Fitting a minibinder to the pocket of FKBP1B

How does a small protein engage an oily hollow whose rim is scattered with charges? That was the problem posed by human FKBP1B, a peptidyl-prolyl cis-trans isomerase. The site mixes aromatic and aliphatic side chains with acids, bases and exposed backbone, and any polar group that gives up its water needs a new partner.

The target sequence was: MGVEIETISPGDGRTFPKKGQTCVVHYTGMLQNGKKFDSSRDRNKPFKFRIGKQEVIKGFEEGAAQMSLGQRAKLTCTPDVAYGATGHPGVIPPNATLIFDVELLNLE

The binder, a 93-residue minibinder, began as: MKYTLKQILDVLDKKMDEVYEEAKKEAKKKKIPLLGLDAWIYKIFGDIYDLYDKKGLSEKEVIEKLTKKYGEKYKELFKLLLKYYKKFAKELQ

A model of the two together, with the target as the first chain:
């Protein structure tokens, strides 16, 4: 598995995202060199995505699926579960490992 | 020039909810990941400023250069963002 999960703060340990549910999160995305490329916290607006619908990169989706409600975790996404060899020109370089600080605020 | 990049981005800040929701609809249609879309929109506004206002390229040329840089699947999203960019630039004039 290309995503590694490290708990920062525990969740309830029992309520996990199910396919089709909307995850409501705060996140901060960083390159390995520590450079922040995005943050919902800076916008003071939670990010919403539907789990199991490929709306986000594979590592983020797989990591979030393993988080319980209220959990805050560090997700480390190797390129194969992120943007791969292509990257995202102008934002994410080729073959980038990405680090996300994610907090699962709610499920809708 | 009648405005700076900062001024156009300040307008974008105020209108971001609207721009983001329309951009999200286009991104979902083309299977473009939503993660980082906010930051990417700001970057594209910067690219449009460089191409459209600094270099004076036509709308068609701006879309062509952005499409070549980022990929064909983003073409409709660039058209949407350029439409908002021009609307905001008009407000500053």
């Amino acid at each position: 598995m290309g995503v590694e999960i490290e708990t920062i703060s525990p969740g309830d340990g029992r309520t996990f995202p199910k396919k089709g549910q909307t995850c409501v999160v705060h996140y901060t995305g960083m390159l390995q060199n520590g450079k922040k490329f995005d943050s919902s916290r800076d916008r003071n607006k939670p990010f919403k995505f539907r789990i199991g619908k490929q709306e986000v990169i594979k590592g983020f989706e797989e990591g979030a699926a393993q988080m319980s409600l209220g959990q805050r975790a560090k997700l480390t996404c190797t390129p194969d579960v992120a943007y791969g060899a292509t990257g995202h020109p102008g934002v994410i370089p080729p073959n980038a490992t990405l680090i996300f600080d994610v907090e699962l605020l709610n499920l809708e | 020039m009648k405005y700076t990049l900062k001024q156009i981005l300040d307008v974008l800040d105020k209108k971001m909810d609207e721009v983001y929701e329309e951009a999200k609809k286009e991104a979902k249609k083309k299977k473009i990941p939503l993660l980082g879309l906010d930051a990417w929109i700001y970057k594209i506004f910067g690219d449009i400023y460089d191409l459209y206002d600094k270099k004076g390229l036509s709308e068609k040329e701006v879309i062509e250069k952005l499409t070549k840089k980022y990929g064909e699947k983003y073409k409709e999203l660039f058209k949407l963002l350029l439409k908002y960019y021009k609307k905001f630039a008009k407000e500053l004039q």

All structures and outcomes here were computed rather than measured, so every statement about binding is a prediction from a modeled interface. A script chose the mutations, and each variant was built on and compared with the best design so far, called the parent.

Variant 1. The mutations were W to T at position 40, in the binder's second helix, and K to Y at position 69, in its third. The starting design had no reliable placement on the target, so neither old residue had contacts to describe. The ranking stayed about the same. The variant was no easier to place, and the starting design remained the parent.

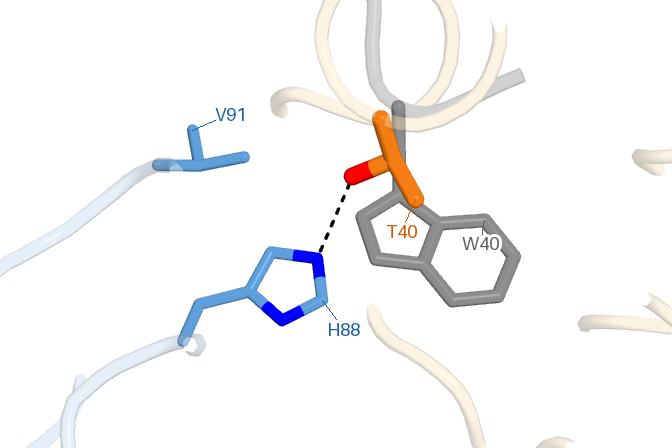
W to T at position 40 is shown with target H88 and V91, with the old side chain gray, the new one orange and target residues blue. In every panel, a dashed line is a polar contact in that particular model; some don't hold up in repeat predictions, and the text doesn't count them.

Variant 2. Next came P to F at position 33 and M in place of L at position 35, in the loop joining the first two helices, where contacts were still undefined. This variant ranked higher and became the parent. The binder now had a defined position, with its F33 against target E55, V56, I57 and Y83, and its M35 among target Y27, F47, V56, F60 and F100. Burying nonpolar side chains in the pocket probably anchored the loop, though neither mutation was tested alone.

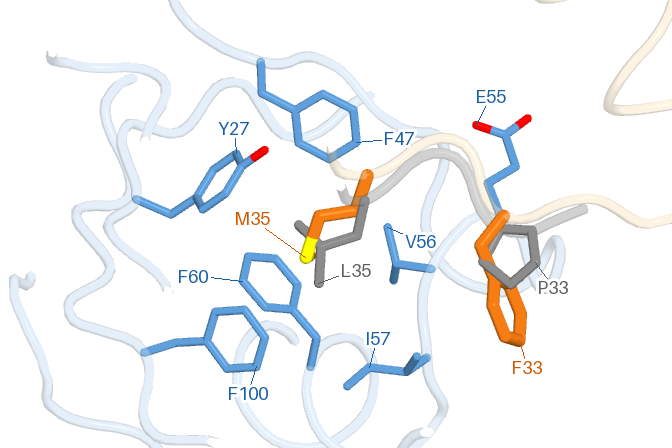
P to F at position 33 and L to M at position 35 are shown with target Y27, F47, E55, V56, I57, F60 and F100.

Variant 3. This combined D to R at position 17, G to Y at position 36, Y to F at position 70 and Y to N at position 74. In the parent, D17 on the first helix grazed target K45, and the backbone of loop residue G36 hydrogen-bonded to target Y27 and D38. Binder Y70 and Y74, on the third and fourth helices, rested on target P89 and H88, respectively. The variant ranked far lower and could not be placed reliably. A tyrosine may have crowded the space where glycine fitted, and arginine may have repelled target K45.

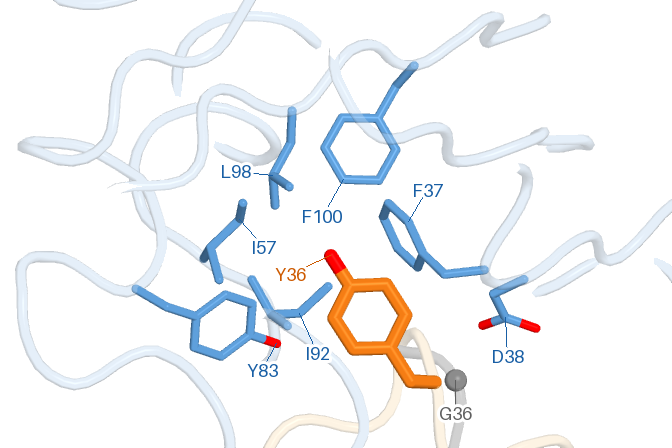
G to Y at position 36 is shown with target residues including F37, D38, Y83 and F100.

Variant 4. A lone mutation, M to N at position 35, replaced the side chain lying among the pocket's aromatic rings. It was computed to be roughly neutral, and the parent was kept. Binder N35 touched target V56 and hydrogen-bonded to the backbone of target I57, while several contacts shifted around the rim. The new polar bond may have offset the lost nonpolar packing.

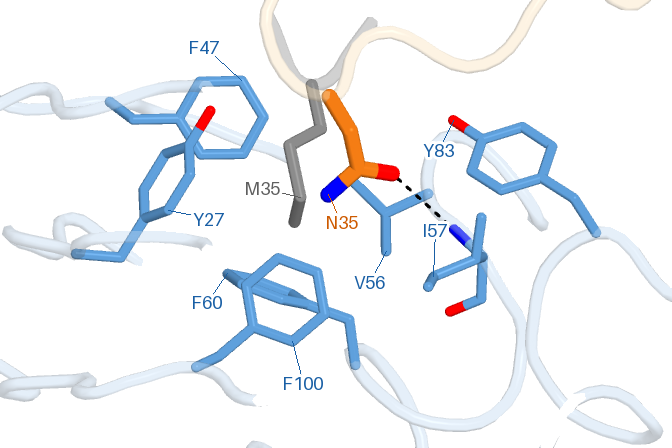
M to N at position 35 is shown with target residues including Y27, V56, I57 and F60.

Variant 5. F to H at position 33 altered the ring lying against target V56, I57 and Y83, and Y to I at position 70 removed the one on target P89. The pair was computed to be unfavorable. No dependable binding geometry emerged. Histidine's smaller, more polar ring may have suited that nonpolar patch less well, though either mutation could have contributed.

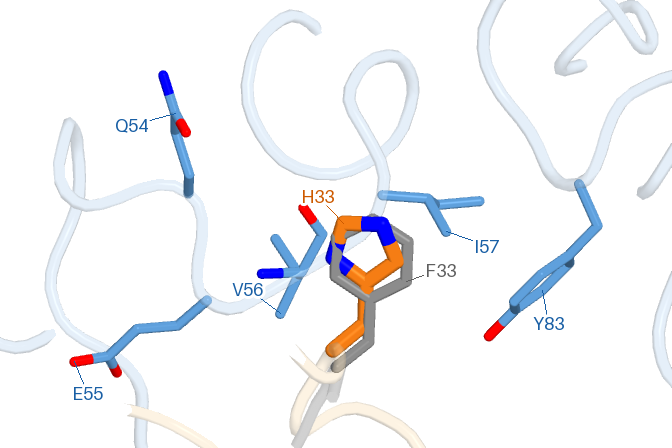
F to H at position 33 is shown with target Q54, E55, V56, I57 and Y83.

Variant 6. The loop received L to N at position 34, M to A at position 35 and G to K at position 36, alongside Y to H at position 74 in the fourth helix. Binder L34 had lain against target F47 and E55, pairing its backbone with that of E55. Its neighbors M35 and G36 had supplied pocket packing and backbone hydrogen bonds, and Y74 had met target H88. The result ranked far lower, with no trustworthy placement. Stripping so much nonpolar surface from the loop was a plausible cause.

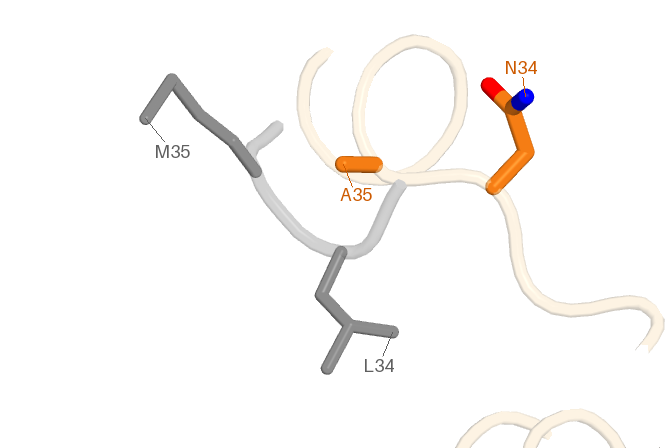
M to A at position 35 and L to N at position 34 are shown with the old binder laid onto the new pose and no target residue close enough to draw.

Variant 7. Here the mutations were K to Q at position 30, F to P at position 33, M to N at position 35 and D to A at position 38. Binder K30 had no lasting contact, while F33 and M35 occupied the pocket. Binder D38, in the second helix, formed a salt bridge with target R43 but sat near the target's own D38. The ranking was essentially unchanged, so the parent stayed. Proline kept phenylalanine's contacts except target E55, asparagine again bonded to the backbone of target I57, and alanine touched target R43. Relief of charge repulsion may have balanced the lost packing and salt bridge.

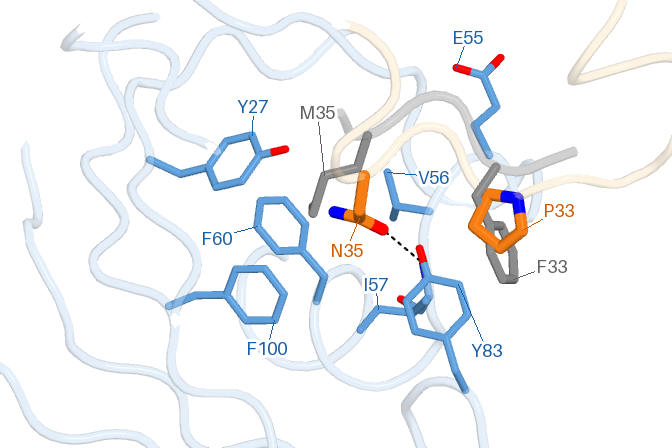
M to N at position 35 and F to P at position 33 are shown with target residues including E55, V56, I57 and Y83.

Variant 8. F to R at position 33 and L to N at position 34 changed adjacent loop residues that together covered target F47, E55, V56, I57 and Y83. This was computed to be strongly unfavorable, and the binder's position became uncertain. Charged and polar groups were probably costly to bury there, even with the acidic target E55 nearby.

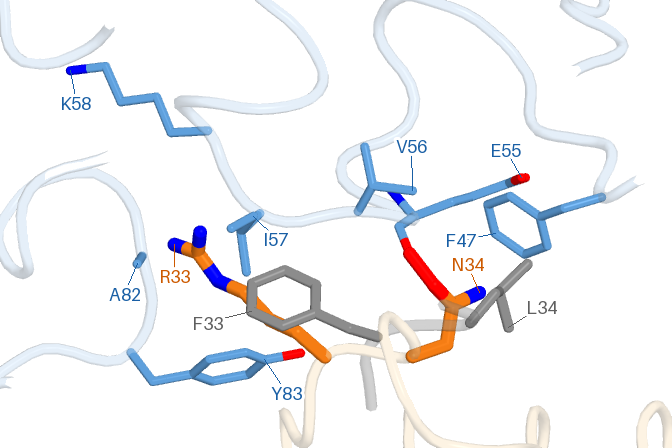
F to R at position 33 and L to N at position 34 are shown with target residues including F47, E55, V56, I57 and Y83.

Variant 9. F to V at position 33 came with W to Q at position 40, K to Q at position 43 and Y to N at position 74. Binder F33 had covered the patch around target V56, W40 and Y74 had both leaned on target H88, and K43 had brushed target G90. The combination ranked far lower. It yielded no credible arrangement, perhaps because aromatic surface vanished at both pocket and rim.

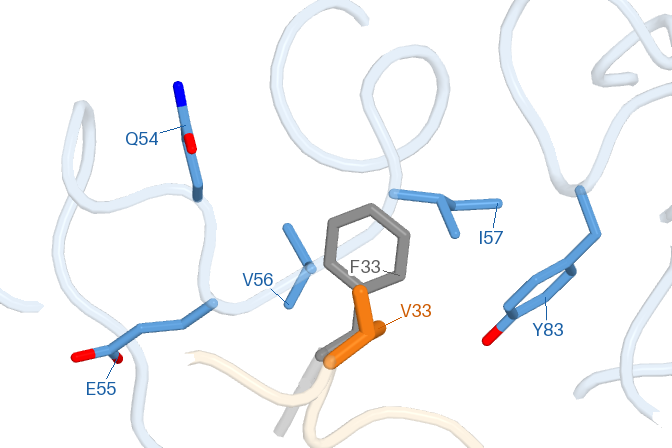
F to V at position 33 is shown with target Q54, E55, V56, I57 and Y83.

Variant 10. F to L at position 33 replaced the ring beside target I57 and Y83, and G to R at position 36 added a side chain where the backbone bonded to target Y27 and D38. Together they were computed to be highly unfavorable, leaving no reliable contacts to inspect. Leucine was the milder substitution, so crowding at position 36 seemed the likelier cause, although it was not isolated.

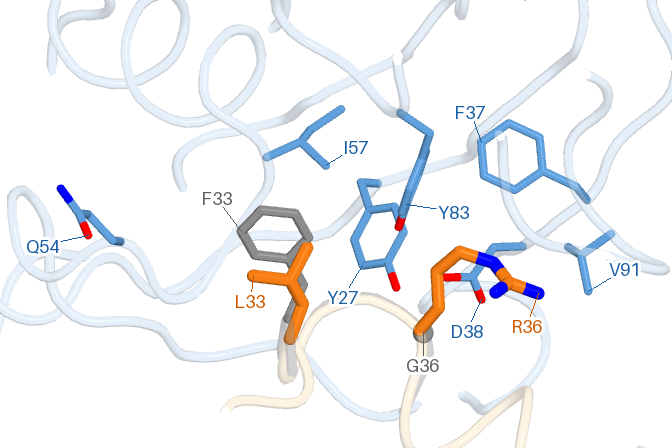
F to L at position 33 and G to R at position 36 are shown with target residues including Y27, D38, I57 and Y83.

Variant 11. K to L at position 28, in the first helix, replaced a lysine that formed a salt bridge with target E55 while lying close to target R50. The mutation was computed to be favorable and was carried forward. Leucine rested against target E55, and binder M35 traded contact with target Y27 for I57. Removing repulsion from the arginine apparently outweighed losing the salt bridge.

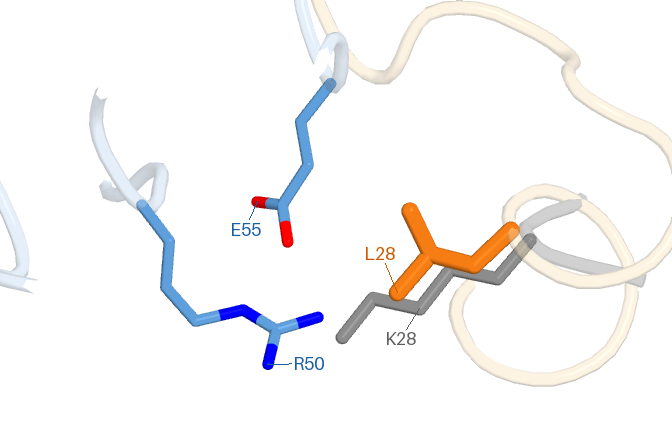
K to L at position 28 is shown with target R50 and E55.

Variant 12. On this parent, F to P at position 33 and D to A at position 38 changed the ring spanning target E55 to Y83 and the acid paired with target R43. The variant ranked lower. Proline again failed to reach target E55, and alanine touched target R43 without a salt bridge. Both mutations had been tolerated in variant 7, so their effect probably depended on the surrounding sequence.

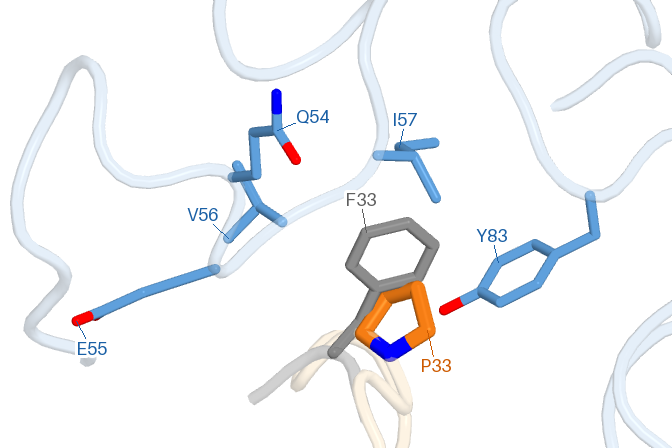
F to P at position 33 is shown with target Q54, E55, V56, I57 and Y83.

Variant 13. D to A at position 38 returned with D to N at position 10, A to Y at position 27 and L to I at position 80. Of these helical residues, only binder D38 had a steady partner, target R43. The set ranked higher, and all four mutations entered the parent. Binder Y27 hydrogen-bonded to target H88, and A38 stayed against target R43. Binder F33 also reached target Q54, while M35 regained target Y27 and bonded through its backbone to target Y83. The added rim contact and a better-seated loop may both have helped.

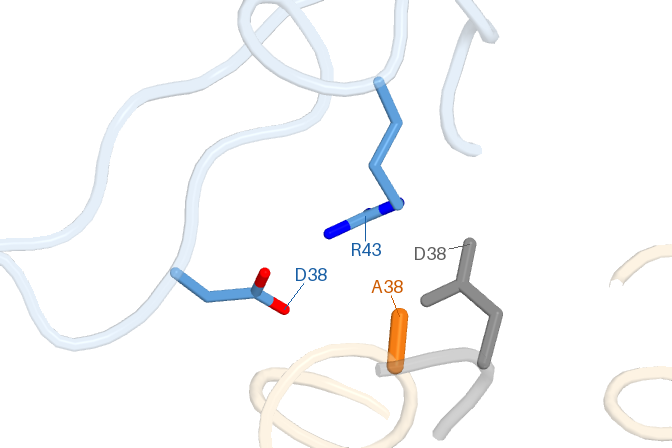
D to A at binder position 38 is shown with target D38 and R43.

Variant 14. K to H at position 43 and Y to I at position 70 changed residues resting on target G90 and P89, respectively. This variant probably ranked lower, and it was not kept. Both replacements retained those partners, while binder Y74 lost target P89 and gained a hydrogen bond to target H88. The contacts offered no clear explanation.

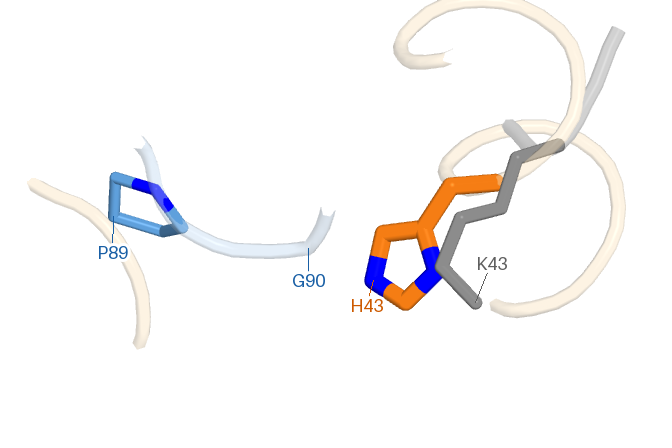
K to H at position 43 is shown with target P89 and G90.

Variant 15. M to L at position 35 changed the pocket-filling residue, and A to G at position 38 removed the methyl group touching target R43. The pair was computed to be favorable and was retained. Leucine kept all of methionine's partners, and glycine's backbone hydrogen-bonded to target D38. Along the first helix, binder M16 met target R43, D17 lay against target K45, and K24 bonded to the backbone of target K48, while in the second helix K43 left target G90. Glycine may have allowed a closer approach, but its effect could not be separated from leucine's.

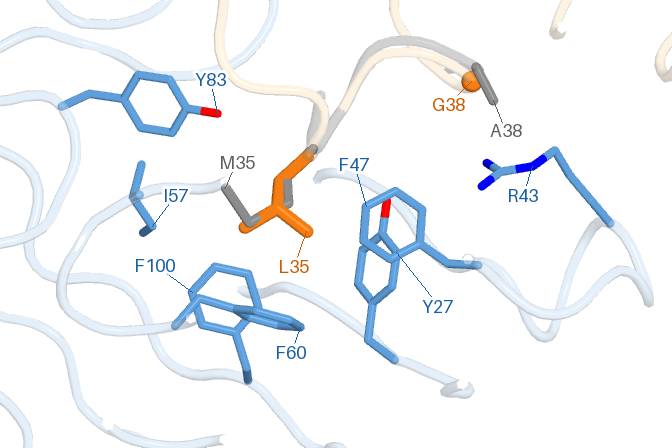
M to L at position 35 and A to G at position 38 are shown with target Y27, R43, F47, I57, F60, Y83 and F100.

Variant 15 was the best design overall. It ranked far higher than the start, and its predicted interface was moderately confident.

Its sequence was: MKYTLKQILNVLDKKMDEVYEEAKKEYLKKKIFLLGLGAWIYKIFGDIYDLYDKKGLSEKEVIEKLTKKYGEKYKELFKILLKYYKKFAKELQ

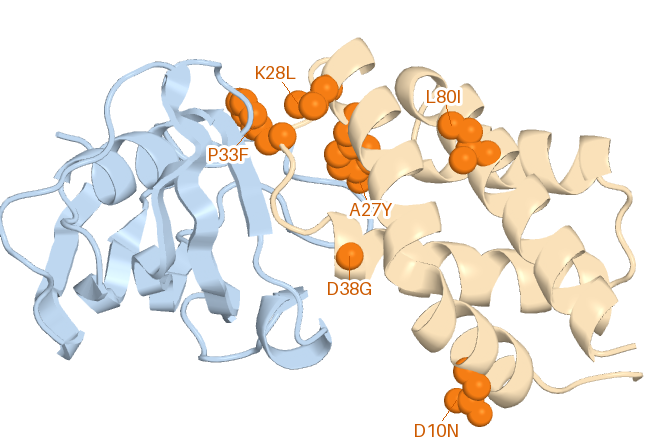
The final complex is shown with the target pale blue, the binder pale orange and side chains that differ from the start as orange spheres.

So what did this target want? The predictions favored an interface carried by binder positions 33 to 36. That meant phenylalanine at 33 against target V56, I57 and Y83, leucine at 34 over target F47, a nonpolar side chain at 35 in the aromatic pocket, and glycine at 36 offering its backbone. Position 35 had some latitude, since asparagine was tolerated when it found a backbone partner.

Around the rim, the predictions favored leucine over lysine at binder position 28. The best design also had glycine at 38 and aromatic residues at 27, 40, 70 and 74 around target H88 and P89. The changes to avoid were polar side chains at 33 or 34, bulky ones at 36, and loss of the rim aromatics, with the caution that each appeared only alongside other mutations.